Side-chain replacements in a minibinder against elongation factor Tu

The binder covered a surface of Bacteroidota elongation factor Tu made mostly of loops and short strands, where leucine, isoleucine and phenylalanine side chains lay beside two arginines. The 63-residue minibinder met it with one helix and four strands. All structures and outcomes described here came from computation, and no affinity was measured.

Target sequence: MMNIHKVIKNNELYLYQNGILIYKKWLATGESKVFDLMAYNKYTLVSFNEIEYENSNSLILVQAELELKPTNDGGRKSGIISGFRPNHVFEYKQNQMLQTFIGDINFSEWPTIEPGEKKNVKVRFLDFPLLHPYLNLGQVWHIHEGERVIGKAKILAFYDSDKEREQFPSKSIDQL

Starting binder: MRLLYTLSVVEKDGKYYLDVIEKNLDTDEEKEYRYKLNDARADLAVGFFDANGVTSISNYREV

The predicted pose of the binder on its target:
Amino acid sequence: MMNIHKVIKNNELYLYQNGILIYKKWLATGESKVFDLMAYNKYTLVSFNEIEYENSNSLILVQAELELKPTNDGGRKSGIISGFRPNHVFEYKQNQMLQTFIGDINFSEWPTIEPGEKKNVKVRFLDFPLLHPYLNLGQVWHIHEGERVIGKAKILAFYDSDKEREQFPSKSIDQL
Amino acid sequence: MRLLYTLSVVEKDGKYYLDVIEKNLDTDEEKEYRYKLNDARADLAVGFFDANGVTSISNYREV
Repeated sequence: MMNIHKVIKNNELYLYQNGILIYKKWLATGESKVFDLMAYNKYTLVSFNEIEYENSNSLILVQAELELKPTNDGGRKSGIISGFRPNHVFEYKQNQMLQTFIGDINFSEWPTIEPGEKKNVKVRFLDFPLLHPYLNLGQVWHIHEGERVIGKAKILAFYDSDKEREQFPSKSIDQL
Repeated sequence: MRLLYTLSVVEKDGKYYLDVIEKNLDTDEEKEYRYKLNDARADLAVGFFDANGVTSISNYREV
């Protein structure tokens, strides 16, 4: 079985192939190093059969400062509840969304977060190699419903992969 | 080089996959990738597409 395994620990992202380090990224600085170019390229360009047998089991979990756009500025008319799954956009070209990433916004401290509010939340991203260049402390991104910007967020911290379950104890997160 | 990625979730034989089509917009060459999703990833991905009422999303990259 082809085994590509991703670990995040102490603001460092590691990719292993069969227990051997192939790639490392320092999330605080954005610097990275490829230790096995063939294996790393295979991870980023994997065929269907190789992907079907082995992939990372973890999500990318961050603490983020979320700011929802006020309703009067074009934001939502209502608040969001925990588990909200908007489009996550890090980059634009010619005023068009360059990409959309899959993720949800989680919080337990409040029943809702209202338009115009700024709160620290937990965001879990579906890991996908194109996301990796944006995994930096302080990275700002925009929250969309379709093409409409409804807020922005900033990465404050990365959760360690081996502590994901401890940091997301609700039933909706048990499967991380 | 201009690359367009189209991502979707597919269920097959009780399992979920993230399907990715990579299209080179300069050459029209396409490549297909399929990532098997464990339960947590499948829940997040399926829930995302359901919540947004879409069957695919796009990602663009220049290299």

1. The first design carried Y33F, in the third strand, and predicted affinity was essentially unchanged. The tyrosine had rested against target L45 and V46, while phenylalanine kept only V46, and a backbone hydrogen bond between binder S58 and target T100 disappeared. The hydroxyl apparently mattered little, and the starting design was retained.

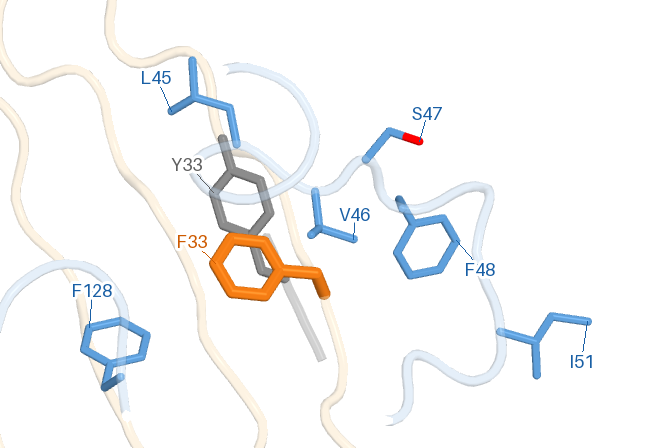
Y33F near target L45, V46 and F48, with the old side chain gray, the new one orange and target residues blue. The close-ups each come from a single predicted structure, whose polar contacts are dashed; the description keeps to bonds found in a majority of the models.

2. K36R, in the same strand, had a neutral predicted effect. Lysine had grazed target E52, and arginine only brushed target D174, although binder Y33 gained contact with target F48. Neither positive side chain seemed to engage the target much, and lysine stayed.

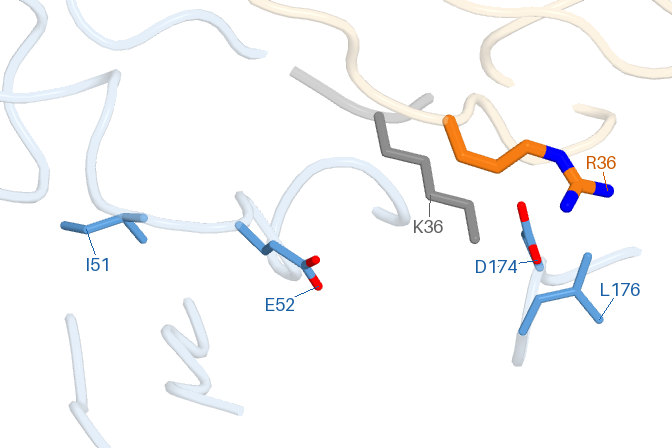
K36R with target E52 and D174.

3. The helix replacement F49W was predicted to weaken binding greatly. Phenylalanine had lain against target I102, but the tryptophan design could not be placed reliably on the target. The larger double ring may not have fitted there.

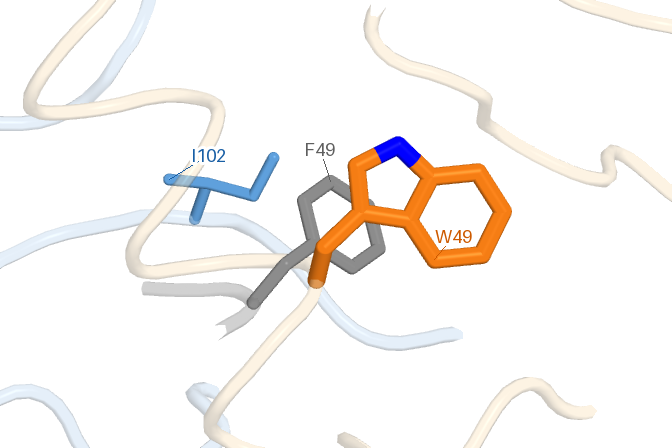
F49W beside target I102, with the variant laid onto the earlier design's pose.

4. With R41E, near the start of the helix, predicted affinity was much higher. Arginine had contacted target L126. Glutamate kept that contact, reached target S58 and L59, and formed a hydrogen bond with that serine, while binder Y33 gained target S47. A carboxylate is a good hydrogen-bond acceptor, although these contacts alone did not establish the cause of the gain. This became the best design so far.

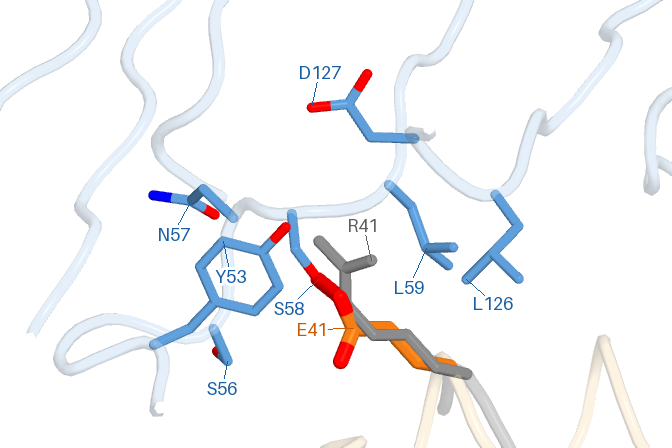
R41E among target S58, L59 and L126.

5. Adding E32V, in the third strand, lowered predicted affinity. Glutamate had made only glancing contact with target F48, whereas valine formed a backbone-to-backbone hydrogen bond with it. Valine generally suits strands, and the contacts did not explain the decline.

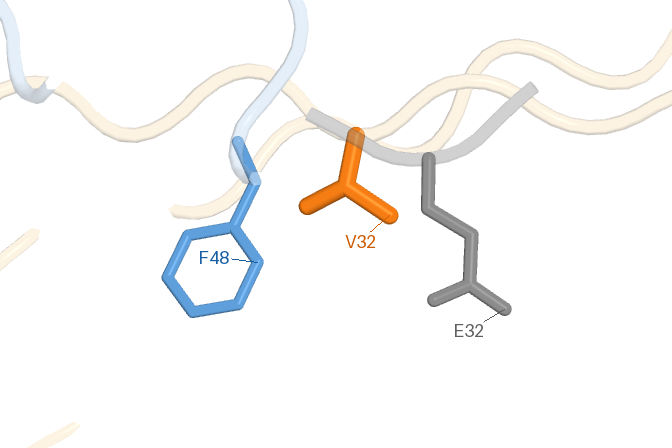
E32V beside target F48.

6. For A45W, in the helix, the predicted effect was strongly negative. Alanine had sat just within reach of target I102 and L126, and with tryptophan no dependable binding arrangement emerged. A space that accepted a methyl group was probably too tight for an indole ring, despite its nonpolar surroundings.

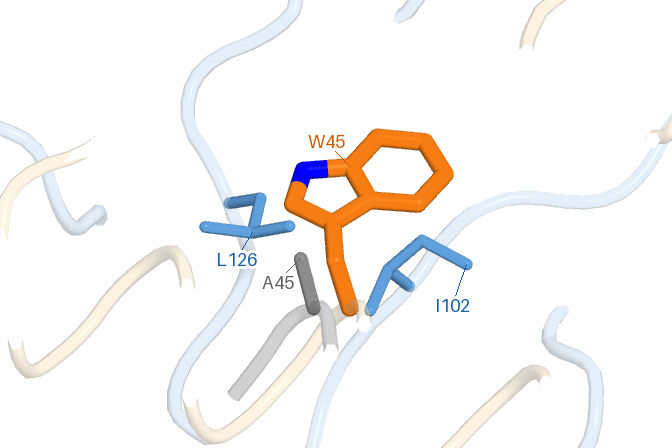
A45W with target I102 and L126.

7. F48S, one helical turn further on, was predicted to weaken binding sharply. The binder's phenylalanine had spanned target R85, N87 and I102, but serine reached only R85. A broad ring can lie against both an arginine and an aliphatic side chain, and losing that coverage probably accounted for the cost.

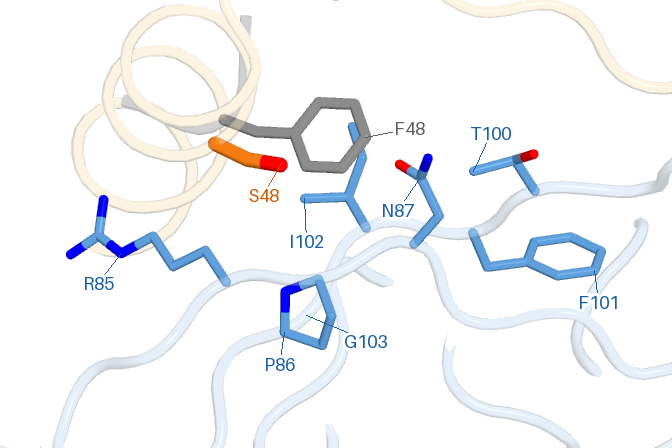
F48S among target R85, N87 and I102.

8. N59L, in the fourth strand, was predicted to strengthen binding greatly. Asparagine had touched target Q99 and hydrogen-bonded to the backbone of target T100. Leucine gave up that bond, kept Q99 and reached target F101, F128 and L130, suggesting that filling this nonpolar patch was worth more. Nearby, binder F48 gained target F101, and binder S58 and Y60 made backbone hydrogen bonds to target Q99 and K93, respectively. Binder Y60 lost its contacts with target L98, and binder E62 its salt bridge to target K93. The best design so far now carried R41E and N59L.

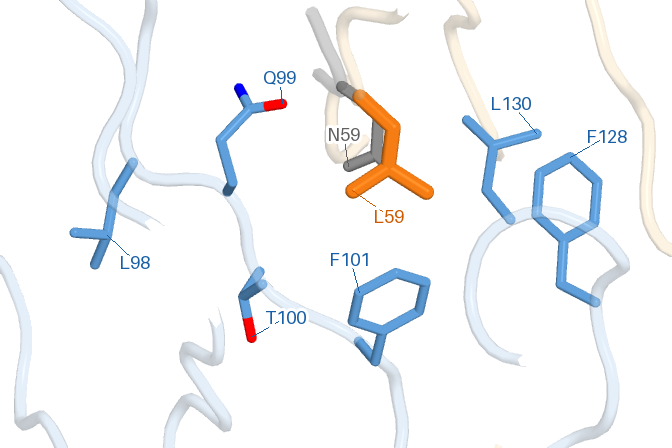
N59L with target T100, F101, F128 and L130.

9. The loop replacement L37F had a negative predicted effect. Phenylalanine pressed against target L126, which leucine had only skimmed, but binder L18 lost its own contact with L126, and binder F48 lost target F101. The ring may have displaced existing packing in making its own.

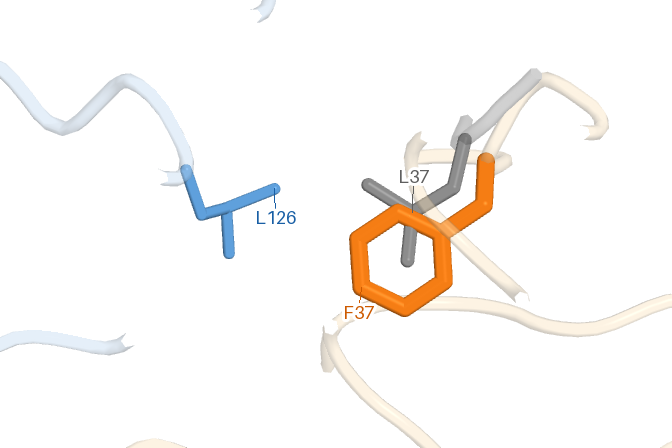
L37F beside target L126.

10. With A51G, late in the helix, predicted affinity was lower. Both residues made only marginal contact with target R85, but binder F48 lost target F101, and binder S58 lost its hydrogen bond to target Q99. Glycine makes a backbone more flexible and may have loosened the helix.

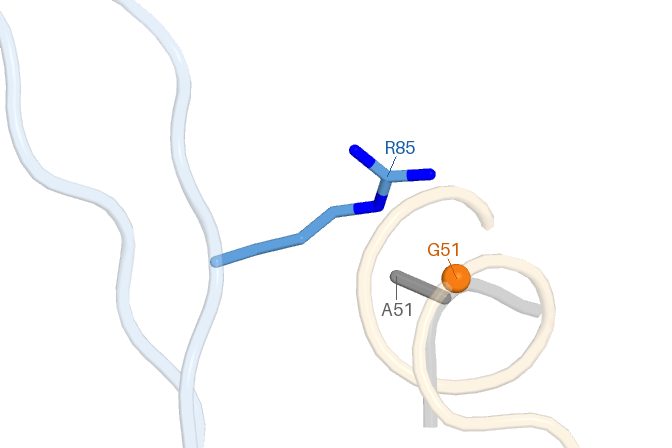
A51G beside target R85.

11. G47W, in the middle of the helix, gave much lower predicted affinity. Tryptophan lay against target R85, which glycine had scarcely reached, yet the contacts from binder F48 to target F101 and from binder S58 to target Q99 were again lost. Its bulk may have shifted the helix on the target.

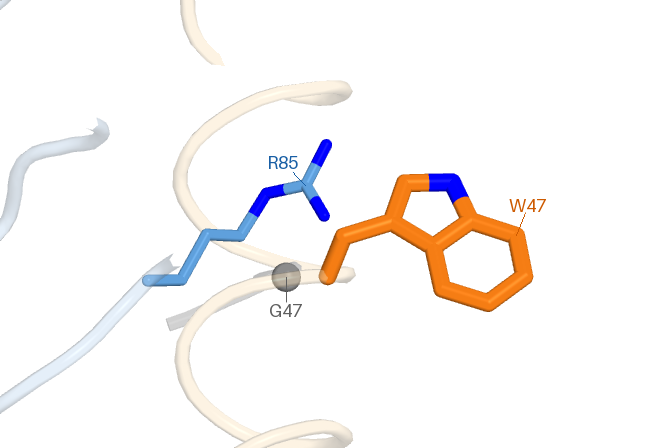
G47W beside target R85.

12. In the fourth strand, Y60E was predicted to weaken binding. Tyrosine had leaned on target K93 and Q96 and made backbone hydrogen bonds to target K93 and Q99. Glutamate kept only the bond to Q99, while binder S58 lost its own bond to that residue and binder L59 lost target L130. No salt bridge formed with the lysine, so the ring's flat surface seemed more useful than a negative charge.

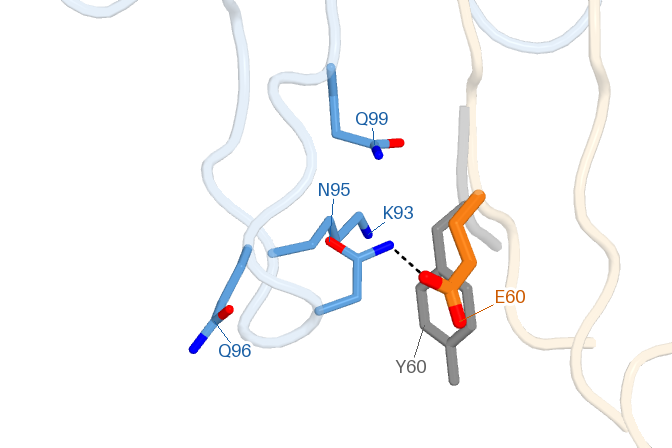
Y60E among target K93, Q96 and Q99.

13. The predicted effect of L59Y, in the same strand, was negative. Like leucine, tyrosine contacted target F101, F128 and L130, but it exchanged target Q99 for T100, whose backbone it hydrogen-bonded. Binder F48 also gained T100, while binder Y5 lost target F128, and binder S58 and Y60 lost their bonds to target Q99 and K93, respectively. The larger side chain may have disturbed its neighbors. As with asparagine, a bond to T100 did not appear to make up for leucine's fit.

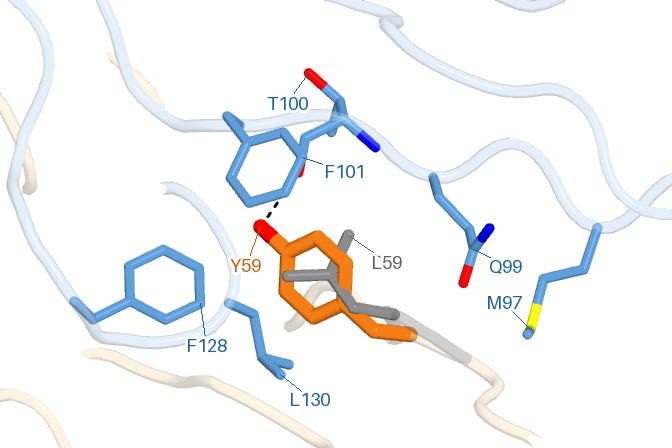
L59Y with target T100, F101, F128 and L130.

14. Back in the helix, F48I lowered predicted affinity steeply. In the best design so far, the phenylalanine contacted target R85, F101 and I102, whereas the isoleucine design had no trustworthy placement. Nonpolar character alone seemed insufficient, perhaps because isoleucine is shorter, branched and lacks a flat face.

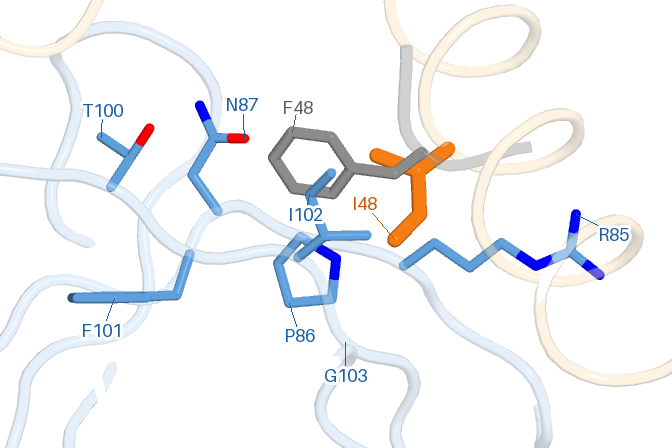
F48I among target R85, F101 and I102.

15. L44N, also in the helix, had a strongly negative predicted effect. Leucine had nestled among target I102, G103, D104, R124, F125 and L126, while asparagine made only a hydrogen bond to the backbone of R124. Binder L18, F48 and S58 also lost contacts. Although similar in size, the polar amide was probably a poor match for this sheltered site.

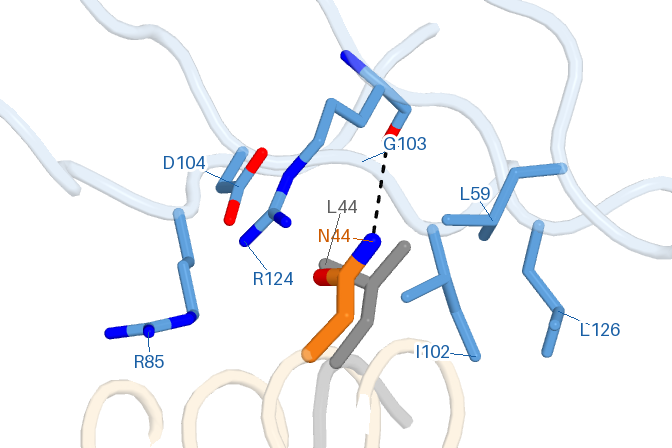
L44N among target I102, D104, R124 and L126.

16. E41R, which restored the helix's original arginine, was predicted to weaken binding. In the best design so far, glutamate touched only target L59 and L126. Arginine kept both and added packing and a hydrogen bond with target S58, the same contacts glutamate had shown in design 4. Glutamate was thus favored in both comparisons, for a reason the contacts did not reveal.

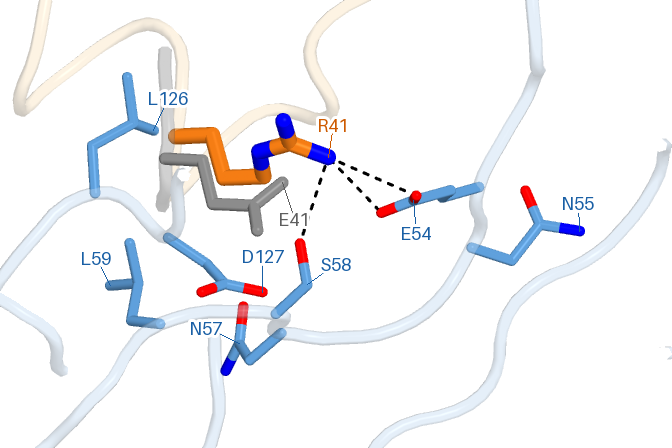
E41R among target S58, L59 and L126.

17. With the helix replacement F48K, predicted affinity was far lower. Phenylalanine had bridged target R85, F101 and I102, and the lysine design could not be positioned with any certainty. A positive charge beside an arginine and two nonpolar residues was probably unfavorable, on top of the loss of the ring.

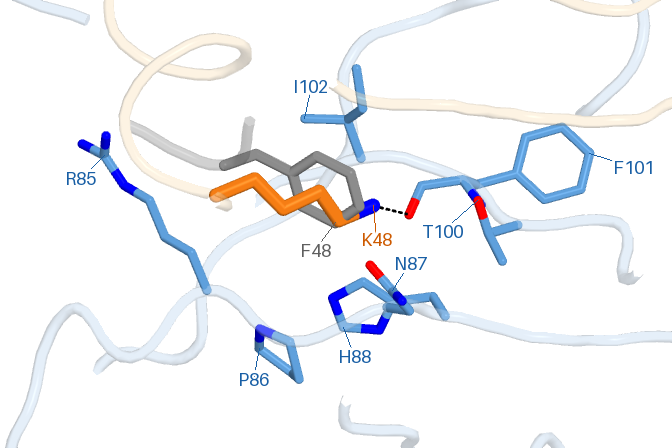
F48K among target R85, F101 and I102.

The best design overall was design 8, which combined R41E and N59L. Its interface was modelled with confidence, and its predicted affinity was much higher than that of the starting binder.

Final binder: MRLLYTLSVVEKDGKYYLDVIEKNLDTDEEKEYRYKLNDAEADLAVGFFDANGVTSISLYREV

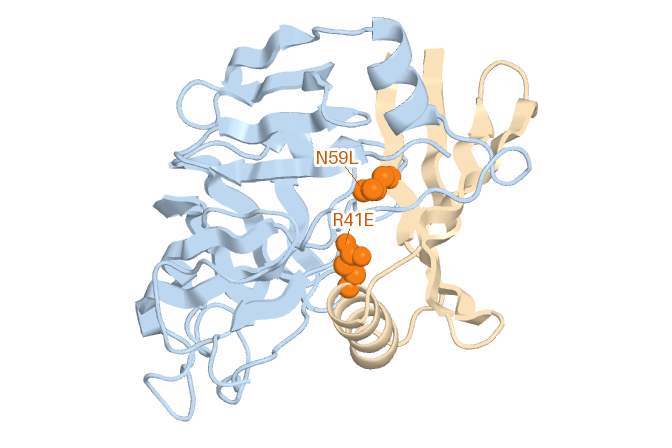
The final complex, with the target pale blue, the binder pale orange and the side chains from R41E and N59L as orange spheres.

Against this target, the predictions favored closely fitted nonpolar side chains at two sites. On the binder's helix, they favored leucine at 44, between target I102 and L126, and phenylalanine at 48 and 49, around target I102. On the fourth strand, they favored leucine at 59, against target F101, F128 and L130, and tyrosine at 60, along target K93 and Q96. Glutamate was preferred to arginine at binder position 41, while conservative replacements at 33 and 36 made little difference.

The predictions most strongly disfavored tryptophan at binder positions 45, 47 and 49, a polar amide at 44, and loss of the ring at 48. Valine at 32, phenylalanine at 37, glycine at 51, tyrosine at 59 and glutamate at 60 carried smaller predicted costs. An added contact or hydrogen bond was, by itself, a poor guide to predicted affinity.